How can a binder grip a patch where acidic side chains, which are comfortable in water, lie among aromatic rings and exposed loop backbone? That is the problem posed by this site on a bacterial restriction alleviation protein of the Lar family.

Target sequence: MDLKPICPVCGYSELPEPPYDEQGCASFEICPSCGTEFGYDDATKPAEQLRQAWLDRGAAWWSDRRRPPAGWSGSRQLEESGLLNPKS

Starting binder, a 90-residue minibinder that meets the target with helices 3 and 4: GPTAEEIIEELYIIIAEMDDVDEKIEALDEIFEFFENTDDIKILTAVIKLFSSFYIIIREDKKNIKQADKVRKMILKLRARKKEVRKKKQ

Structure prediction before any mutation:
């Protein structure tokens, strides 16, 4: 489908590659925003469950090796992503 | 002859029946060496999915984190090969 470098859990849009390729192979990258390892965490839990856990932690920036973008807010990122209001 | 998909299914069964995680990884390493330079996207995809299944299984036990990391590194190399092959066809 769409192969966008966007985290389907939290909406972070600057991933180095799409979470899954066109044949469905996981990247095994870790989203710096929410900490989801694509191919592991999302293989056993749906994105909505992972998202709620991240929100329960305050939608905090996960990575200690990359700094968040200036002015970053996890709640704003998620809100702007459209993940909370999918089209029917 | 059997298809690549049928061969990969058989390999999954054989490896899944091994009790020893290090034995599983040795088998995966042999498979990695056999396929790491292939130009066949379908084969690379099947091998990556096979390895991904065993990565999940092995990683679930925290004492196997280092062994799981060996499998993850092989997956990343196979993914890099897949990208390389895809670029050559463009």
């Amino acid at each position: 489908m769409d192969l966008k470098p966007i985290c389907p859990v939290c909406g972070y849009s600057e991933l180095p590659e799409p979470p899954y390729d066109e044949q469905g192979c996981a990247s095994f990258e870790i989203c710096p925003s929410c900490g989801t390892e694509f191919g592991y965490d999302d293989a056993t839990k749906p994105a909505e469950q992972l998202r709620q856990a991240w929100l329960d932690r305050g939608a905090a920036w996960w990575s200690d090796r990359r700094r968040p973008p200036a002015g970053w807010s996890g709640s704003r990122q998620l809100e702007e992503s459209g993940l909370l209001n999918p089209k029917s | 002859g059997p298809t690549a998909e049928e061969i990969i299914e058989e390999l999954y069964i054989i490896i899944a029946e091994m009790d020893d995680v290090d034995e599983k990884i040795e088998a995966l390493d042999e498979i990695f060496e056999f396929f790491e330079n292939t130009d066949d996207i379908k084969i690379l995809t099947a091998v990556i999915k096979l390895f991904s299944s065993f990565y999940i299984i092995i990683r679930e036990d925290k004492k196997n984190i280092k062994q799981a990391d060996k499998v993850r590194k092989m997956i990343l190399k196979l993914r890099a090969r897949k990208k390389e092959v895809r670029k050559k066809k463009q």

Every structure here, and the effect of every sequence change, is inferred by computation rather than measured. Each design alters the best design so far and is compared with it, and its changes are kept only if it does better.

## Design 1: R72Y

Q: Is R72Y predicted to enhance affinity, reduce it, or be neutral?

A: To reduce it greatly. On helix 4, R72 forms a salt bridge with target E37 and a hydrogen bond to the backbone of target F28. Tyrosine lacks arginine's charge and multiple donors, which may explain why no reliable complex emerges.

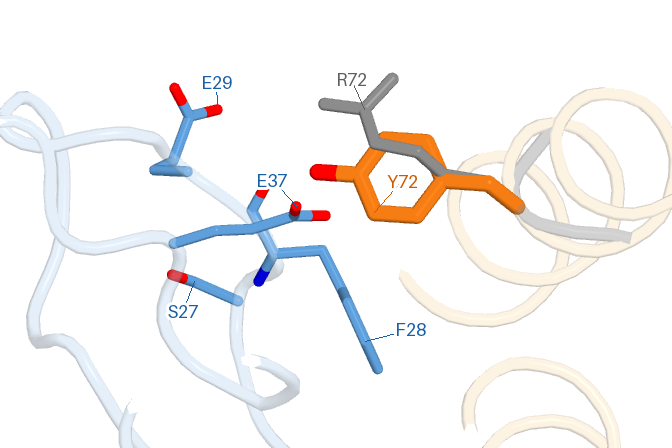
R72Y laid onto the earlier pose near target S27, F28, E29 and E37, with the old side chain gray, the new one orange and target residues blue. Only one of the repeated predictions is pictured each time, with dashes for its possible hydrogen bonds; the discussion ignores those that don't recur across predictions.

## Design 2: T45S and R59K

Q: Do T45S and R59K reduce the predicted affinity?

A: No, they raise it, and both are kept. On helix 3, the smaller S45 still touches target Q23 but leaves target C25. K59, like the arginine, pairs with target E37 and rests against target Y40. Binder E60 loses its hydrogen bond to that tyrosine, so the contacts do not explain the gain.

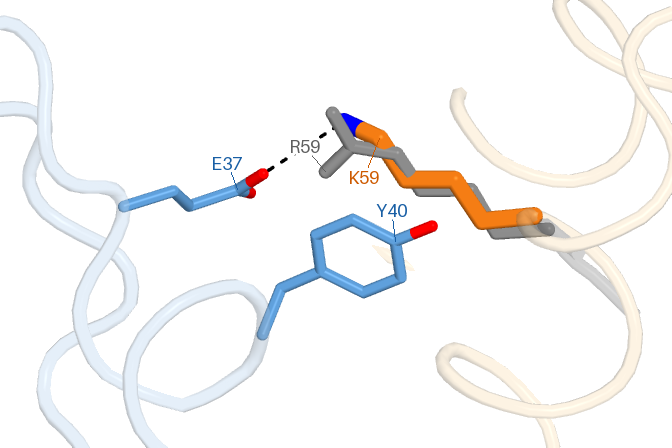
R59K beside target E37 and Y40.

## Design 3: E60Q and R86K

Q: With E60Q and R86K, is the modelled binding tighter or looser?

A: Tighter, and both carry forward. On helix 3, Q60 settles against target Y40, which E60 only grazed. On helix 4, K86 retains the hydrogen bond to target Q23 and adds salt bridges to target D21 and E22. Either change could be responsible.

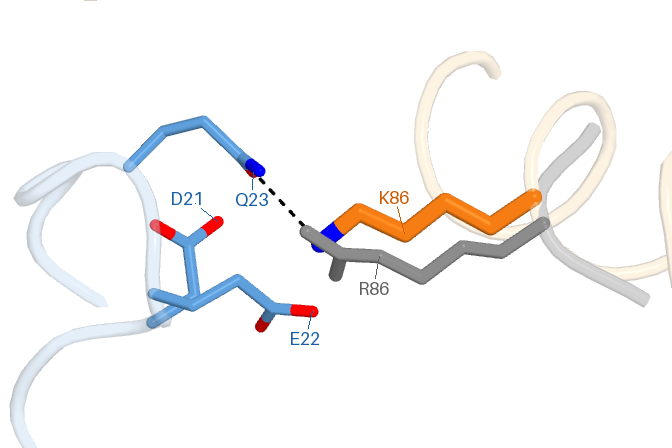
R86K beside target D21, E22 and Q23.

## Design 4: R72I and I75Y

Q: How would you classify the predicted effect of R72I with I75Y?

A: Strongly affinity-reducing. Both new helix 4 residues touch target F28, and Y75 adds a hydrogen bond to the backbone of target A26. That apparently cannot repay the loss of R72's salt bridge and backbone bond, neither of which an isoleucine side chain can make.

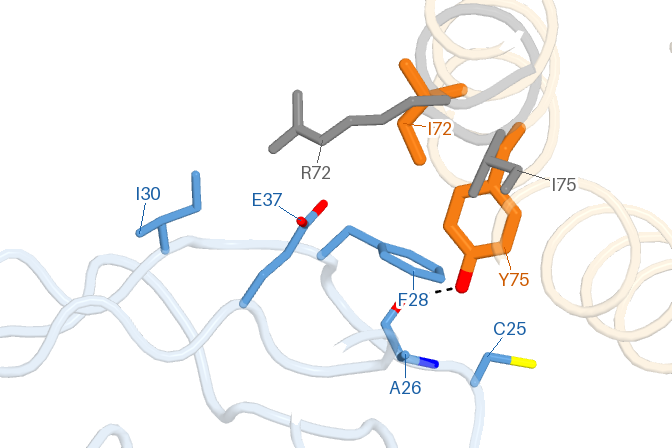
I75Y and R72I among target C25, A26, F28, I30 and E37.

## Design 5: I31A and D61N

Q: Do I31A and D61N lower the computed affinity?

A: No, it stays about the same. Binder position 31 lies in helix 2 and position 61 in a loop, and neither has a lasting contact with the target before or after.

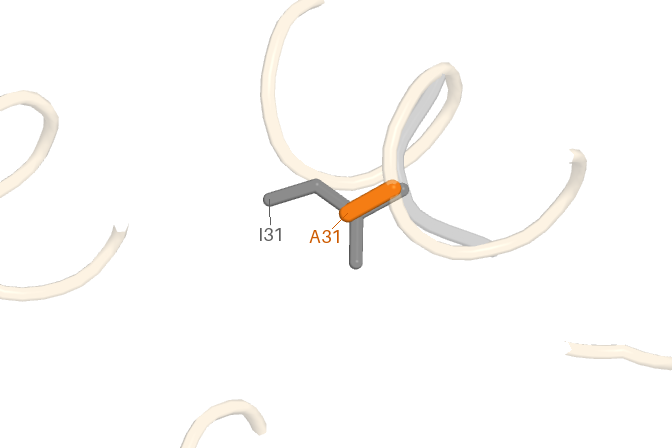
I31A, with no target residue near enough to draw.

## Design 6: K59F and K83H

Q: Is the binder expected to hold more tightly or more loosely with K59F and K83H?

A: Far more loosely, with no dependable placement on the target. K59 on helix 3 pairs with target E37, and K83 on helix 4 with target E17. Phenylalanine is uncharged and histidine mostly so, which probably forfeits both salt bridges.

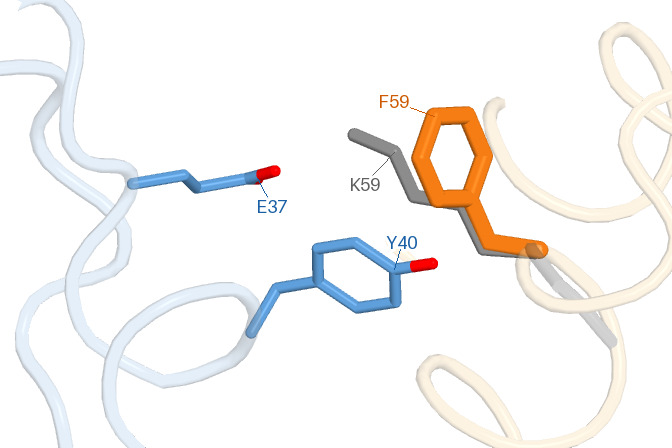
K59F laid onto the earlier pose beside target E37 and Y40.

## Design 7: S45T and R79K

Q: Are S45T and R79K together enhancing, reducing or neutral for predicted affinity?

A: About neutral. Threonine's extra methyl restores helix 3's contact from position 45 to target C25. On helix 4, K79 keeps the salt bridge to target E17 but loses arginine's bridge to target D21 and its bonds to the backbone of target C25 and A26. The effects may cancel, or those bonds may be worth little.

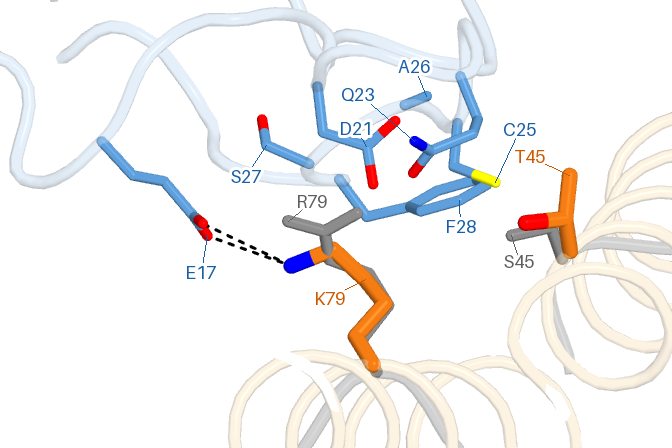
R79K and S45T among target E17, D21, Q23, C25, A26, S27 and F28.

## Design 8: S52T and R79V

Q: Do S52T and R79V weaken the modelled binding?

A: No, they leave it roughly as is. On helix 3, T52 touches target F28 as serine did. V79 gives up all of arginine's polar contacts and merely brushes target A26 and S27, suggesting that this elaborate network contributes little overall.

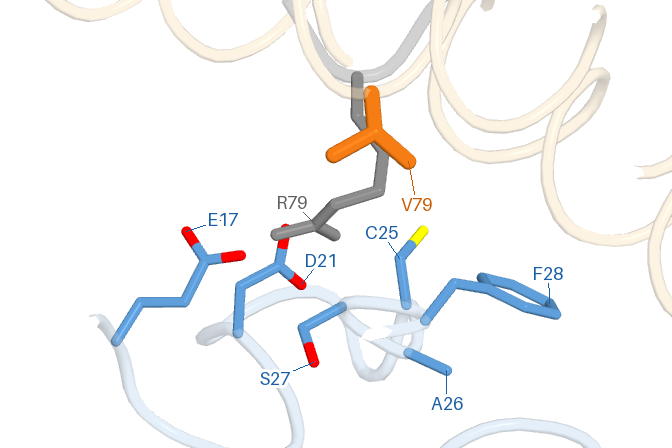
R79V near target E17, D21, C25, A26, S27 and F28.

## Design 9: R72Y and K83L

Q: Would you expect tighter or looser binding from R72Y with K83L?

A: Much looser, by the prediction. Y72 leans on target F28 without arginine's polar bonds, and L83 cannot pair with target E17. Binder R79 and K86 also lose their bridges to target D21, so helix 4 sheds charge pairs along its length.

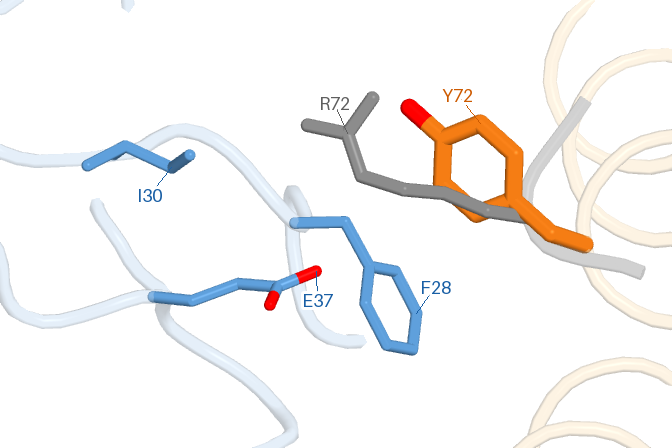
R72Y beside target F28, I30 and E37.

## Design 10: I48V and K86Y

Q: Does I48V with K86Y count as affinity-enhancing, affinity-reducing or neutral?

A: It is predicted to be affinity-reducing. The shorter V48 on helix 3 still reaches target C25. Y86 offers a hydrogen bond to target E22 in place of lysine's contacts with target D21, E22 and Q23. The lost charge is a plausible cause, though the changes are not separated.

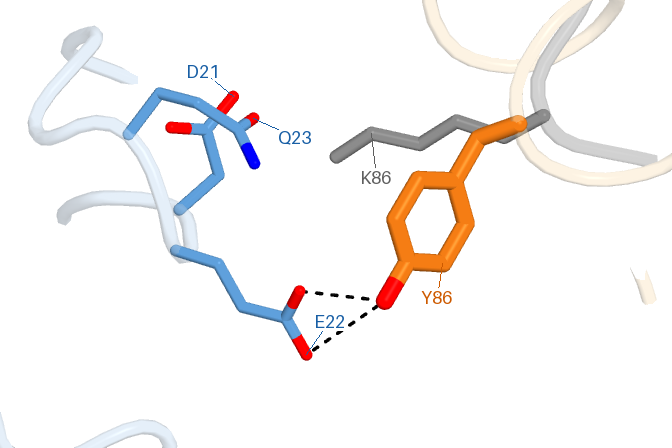
K86Y beside target D21, E22 and Q23.

## Design 11: K49G and R72Y

Q: Do K49G and R72Y reduce the expected affinity?

A: Yes, sharply. On helix 3, K49 bonds to the backbone of target Q23 and lies along target G24 and C25, all of which glycine abandons. Y72 again just rests on target F28. Since R72Y is very damaging alone, glycine's share is unclear.

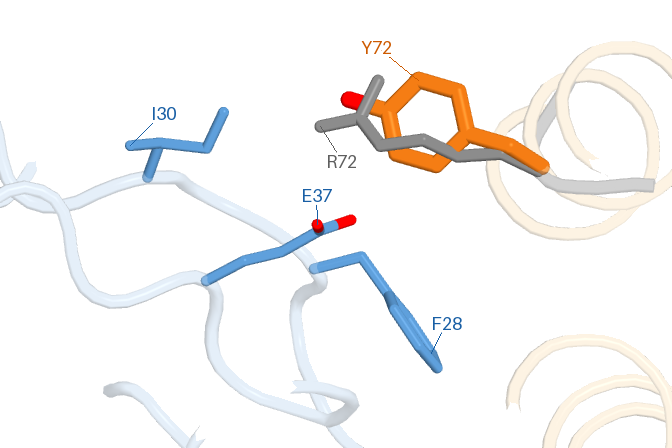
R72Y near target F28, I30 and E37.

## Design 12: K59Q and Q60V

Q: Do K59Q and Q60V tighten or loosen the predicted binding?

A: They loosen it. Q59 stays against target Y40, but its neutral amide cannot form the salt bridge to target E37. V60 loses touch with target Y40, and binder Y55 stops packing against target E37. This end of helix 3 seems to lose both charge pairing and fit.

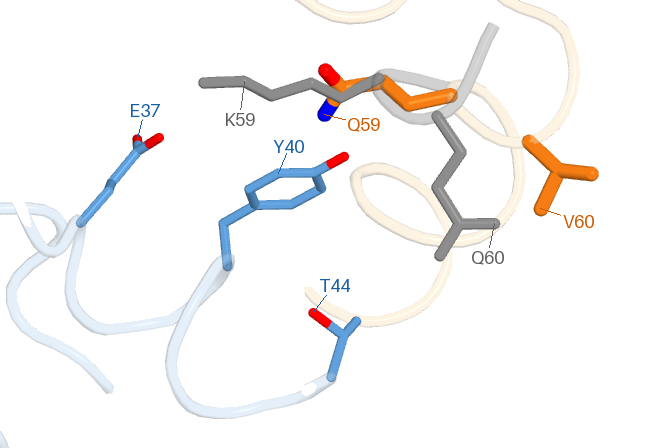
K59Q and Q60V beside target E37, Y40 and T44.

## Design 13: K83E

Q: How should K83E be classified for predicted affinity?

A: As strongly reducing, with no trustworthy bound structure. The change reverses the charge of the lysine paired with target E17, probably turning attraction into repulsion. Made alone, it shows that position 83 itself matters.

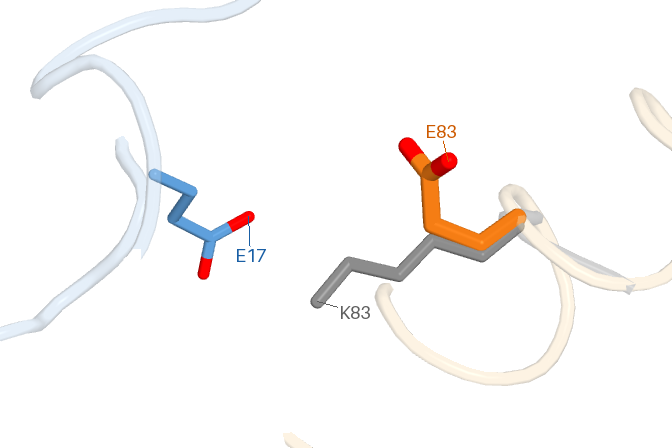
K83E laid onto the earlier pose beside target E17.

## Design 14: R72D and R79E

Q: Does the computed affinity fall with R72D and R79E?

A: Yes, steeply, and the binder finds no convincing position. The arginines pair with target E37, E17 and D21, so their acidic replacements would face like charges and presumably be repelled.

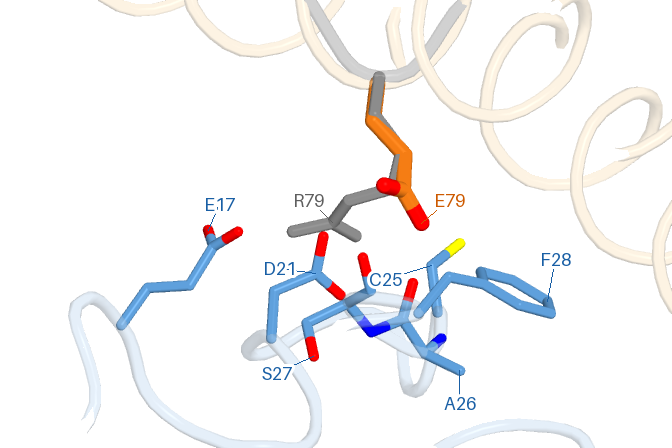
R79E laid onto the earlier pose near target E17, D21, C25, A26, S27 and F28.

## Design 15: S45N and R72Q

Q: With S45N and R72Q, is the modelled grip tighter or looser?

A: Far looser, and the bound arrangement is uncertain. N45 puts a larger group where serine touches target Q23. Q72 can donate hydrogen bonds but has no charge for target E37, a likely cause given the other replacements of R72.

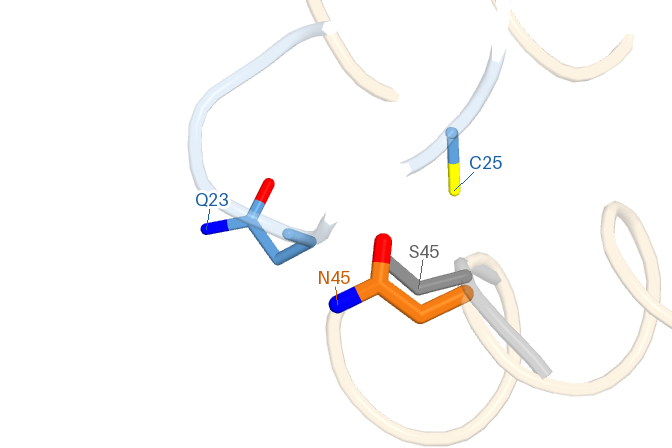
S45N laid onto the earlier pose beside target Q23 and C25.

## Design 16: Q60L and K82R

Q: Is Q60L with K82R expected to enhance affinity, reduce it, or do neither?

A: To reduce it greatly. Q60 lies against target Y40, while K82 on helix 4 pairs with target D21 and hydrogen-bonds to target Q23. Leucine removes an amide, and arginine keeps the charge in a bulkier group. Without a reliable complex, the contacts cannot explain the drop.

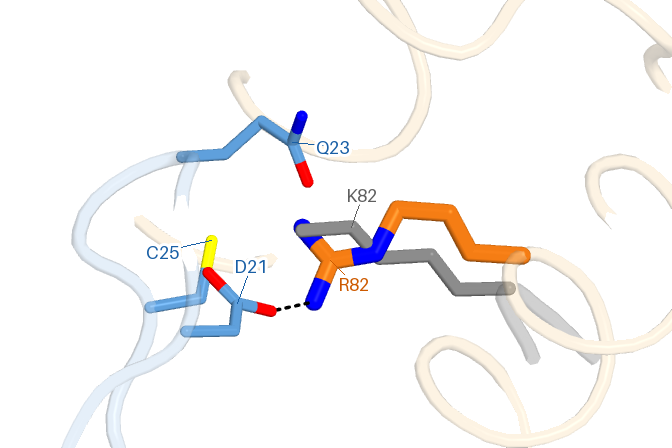
K82R beside target D21, Q23 and C25.

## Design 17: R79L

Q: Does R79L reduce the binder's predicted affinity?

A: No, it raises it, and the change is kept. Leucine sits against target S27, giving up the salt bridges to target E17 and D21 and the backbone bonds to target C25 and A26. Perhaps those bonds barely repay the cost of stripping water from arginine, while leucine fills the space more cheaply. That would fit the neutral designs containing lysine, which is still charged, and valine, which hardly reaches.

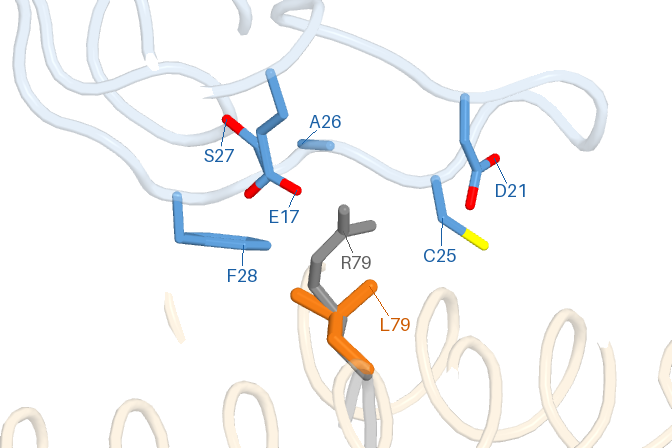
R79L near target E17, D21, C25, A26, S27 and F28.

## Design 18: E17A and K66R

Q: Do the binder changes E17A and K66R make predicted binding tighter or looser?

A: Neither; it is about the same. The binder's own E17 is on helix 1 and K66 is on helix 4, and neither position steadily engages the target with either side chain.

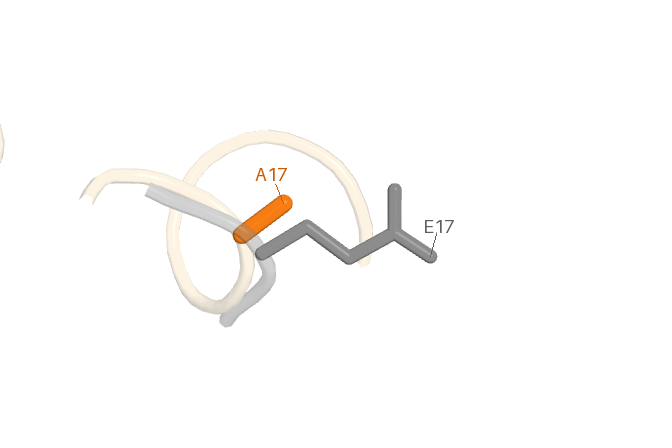
Binder E17A, with no target residue close enough to draw.

## What this target wants

Design 17 is the best overall. It carries T45S, R59K, E60Q, R79L and R86K, and is predicted to bind far better than the starting binder, with a confidently modelled interface.

Final sequence: GPTAEEIIEELYIIIAEMDDVDEKIEALDEIFEFFENTDDIKILSAVIKLFSSFYIIIKQDKKNIKQADKVRKMILKLLARKKEVKKKKQ

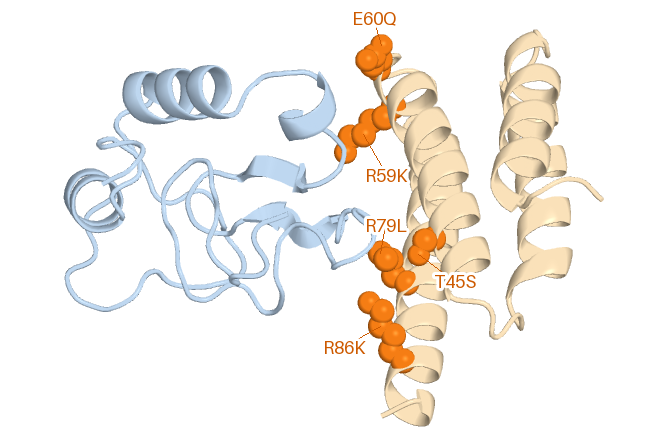
The final complex, with the target pale blue, the binder pale orange and side chains that differ from the start as orange spheres.

The predictions favor positive charges placed opposite the target's acids. The clearest case is R72, which holds both target E37 and the backbone of target F28; every design replacing it fares far worse. Lysine is favored at binder positions 59, 82, 83 and 86, facing target E37, D21, E17 and E22 respectively, although most of that evidence comes from paired changes. Position 79 instead does best with leucine against target S27.

Close packing surrounds these charges. Binder S45, I48 and K49 cover the target loop from Q23 to C25. Binder S52, Y55 and I75 enclose target F28, and binder Y55, I56 and Q60 meet target Y40. None of these positions is varied alone, so their individual needs are less certain.

The predictions argue against acidic residues facing the target's acids, against trading the charges at 59, 72, 83 or 86 for neutral side chains, and against combining Q60L with K82R.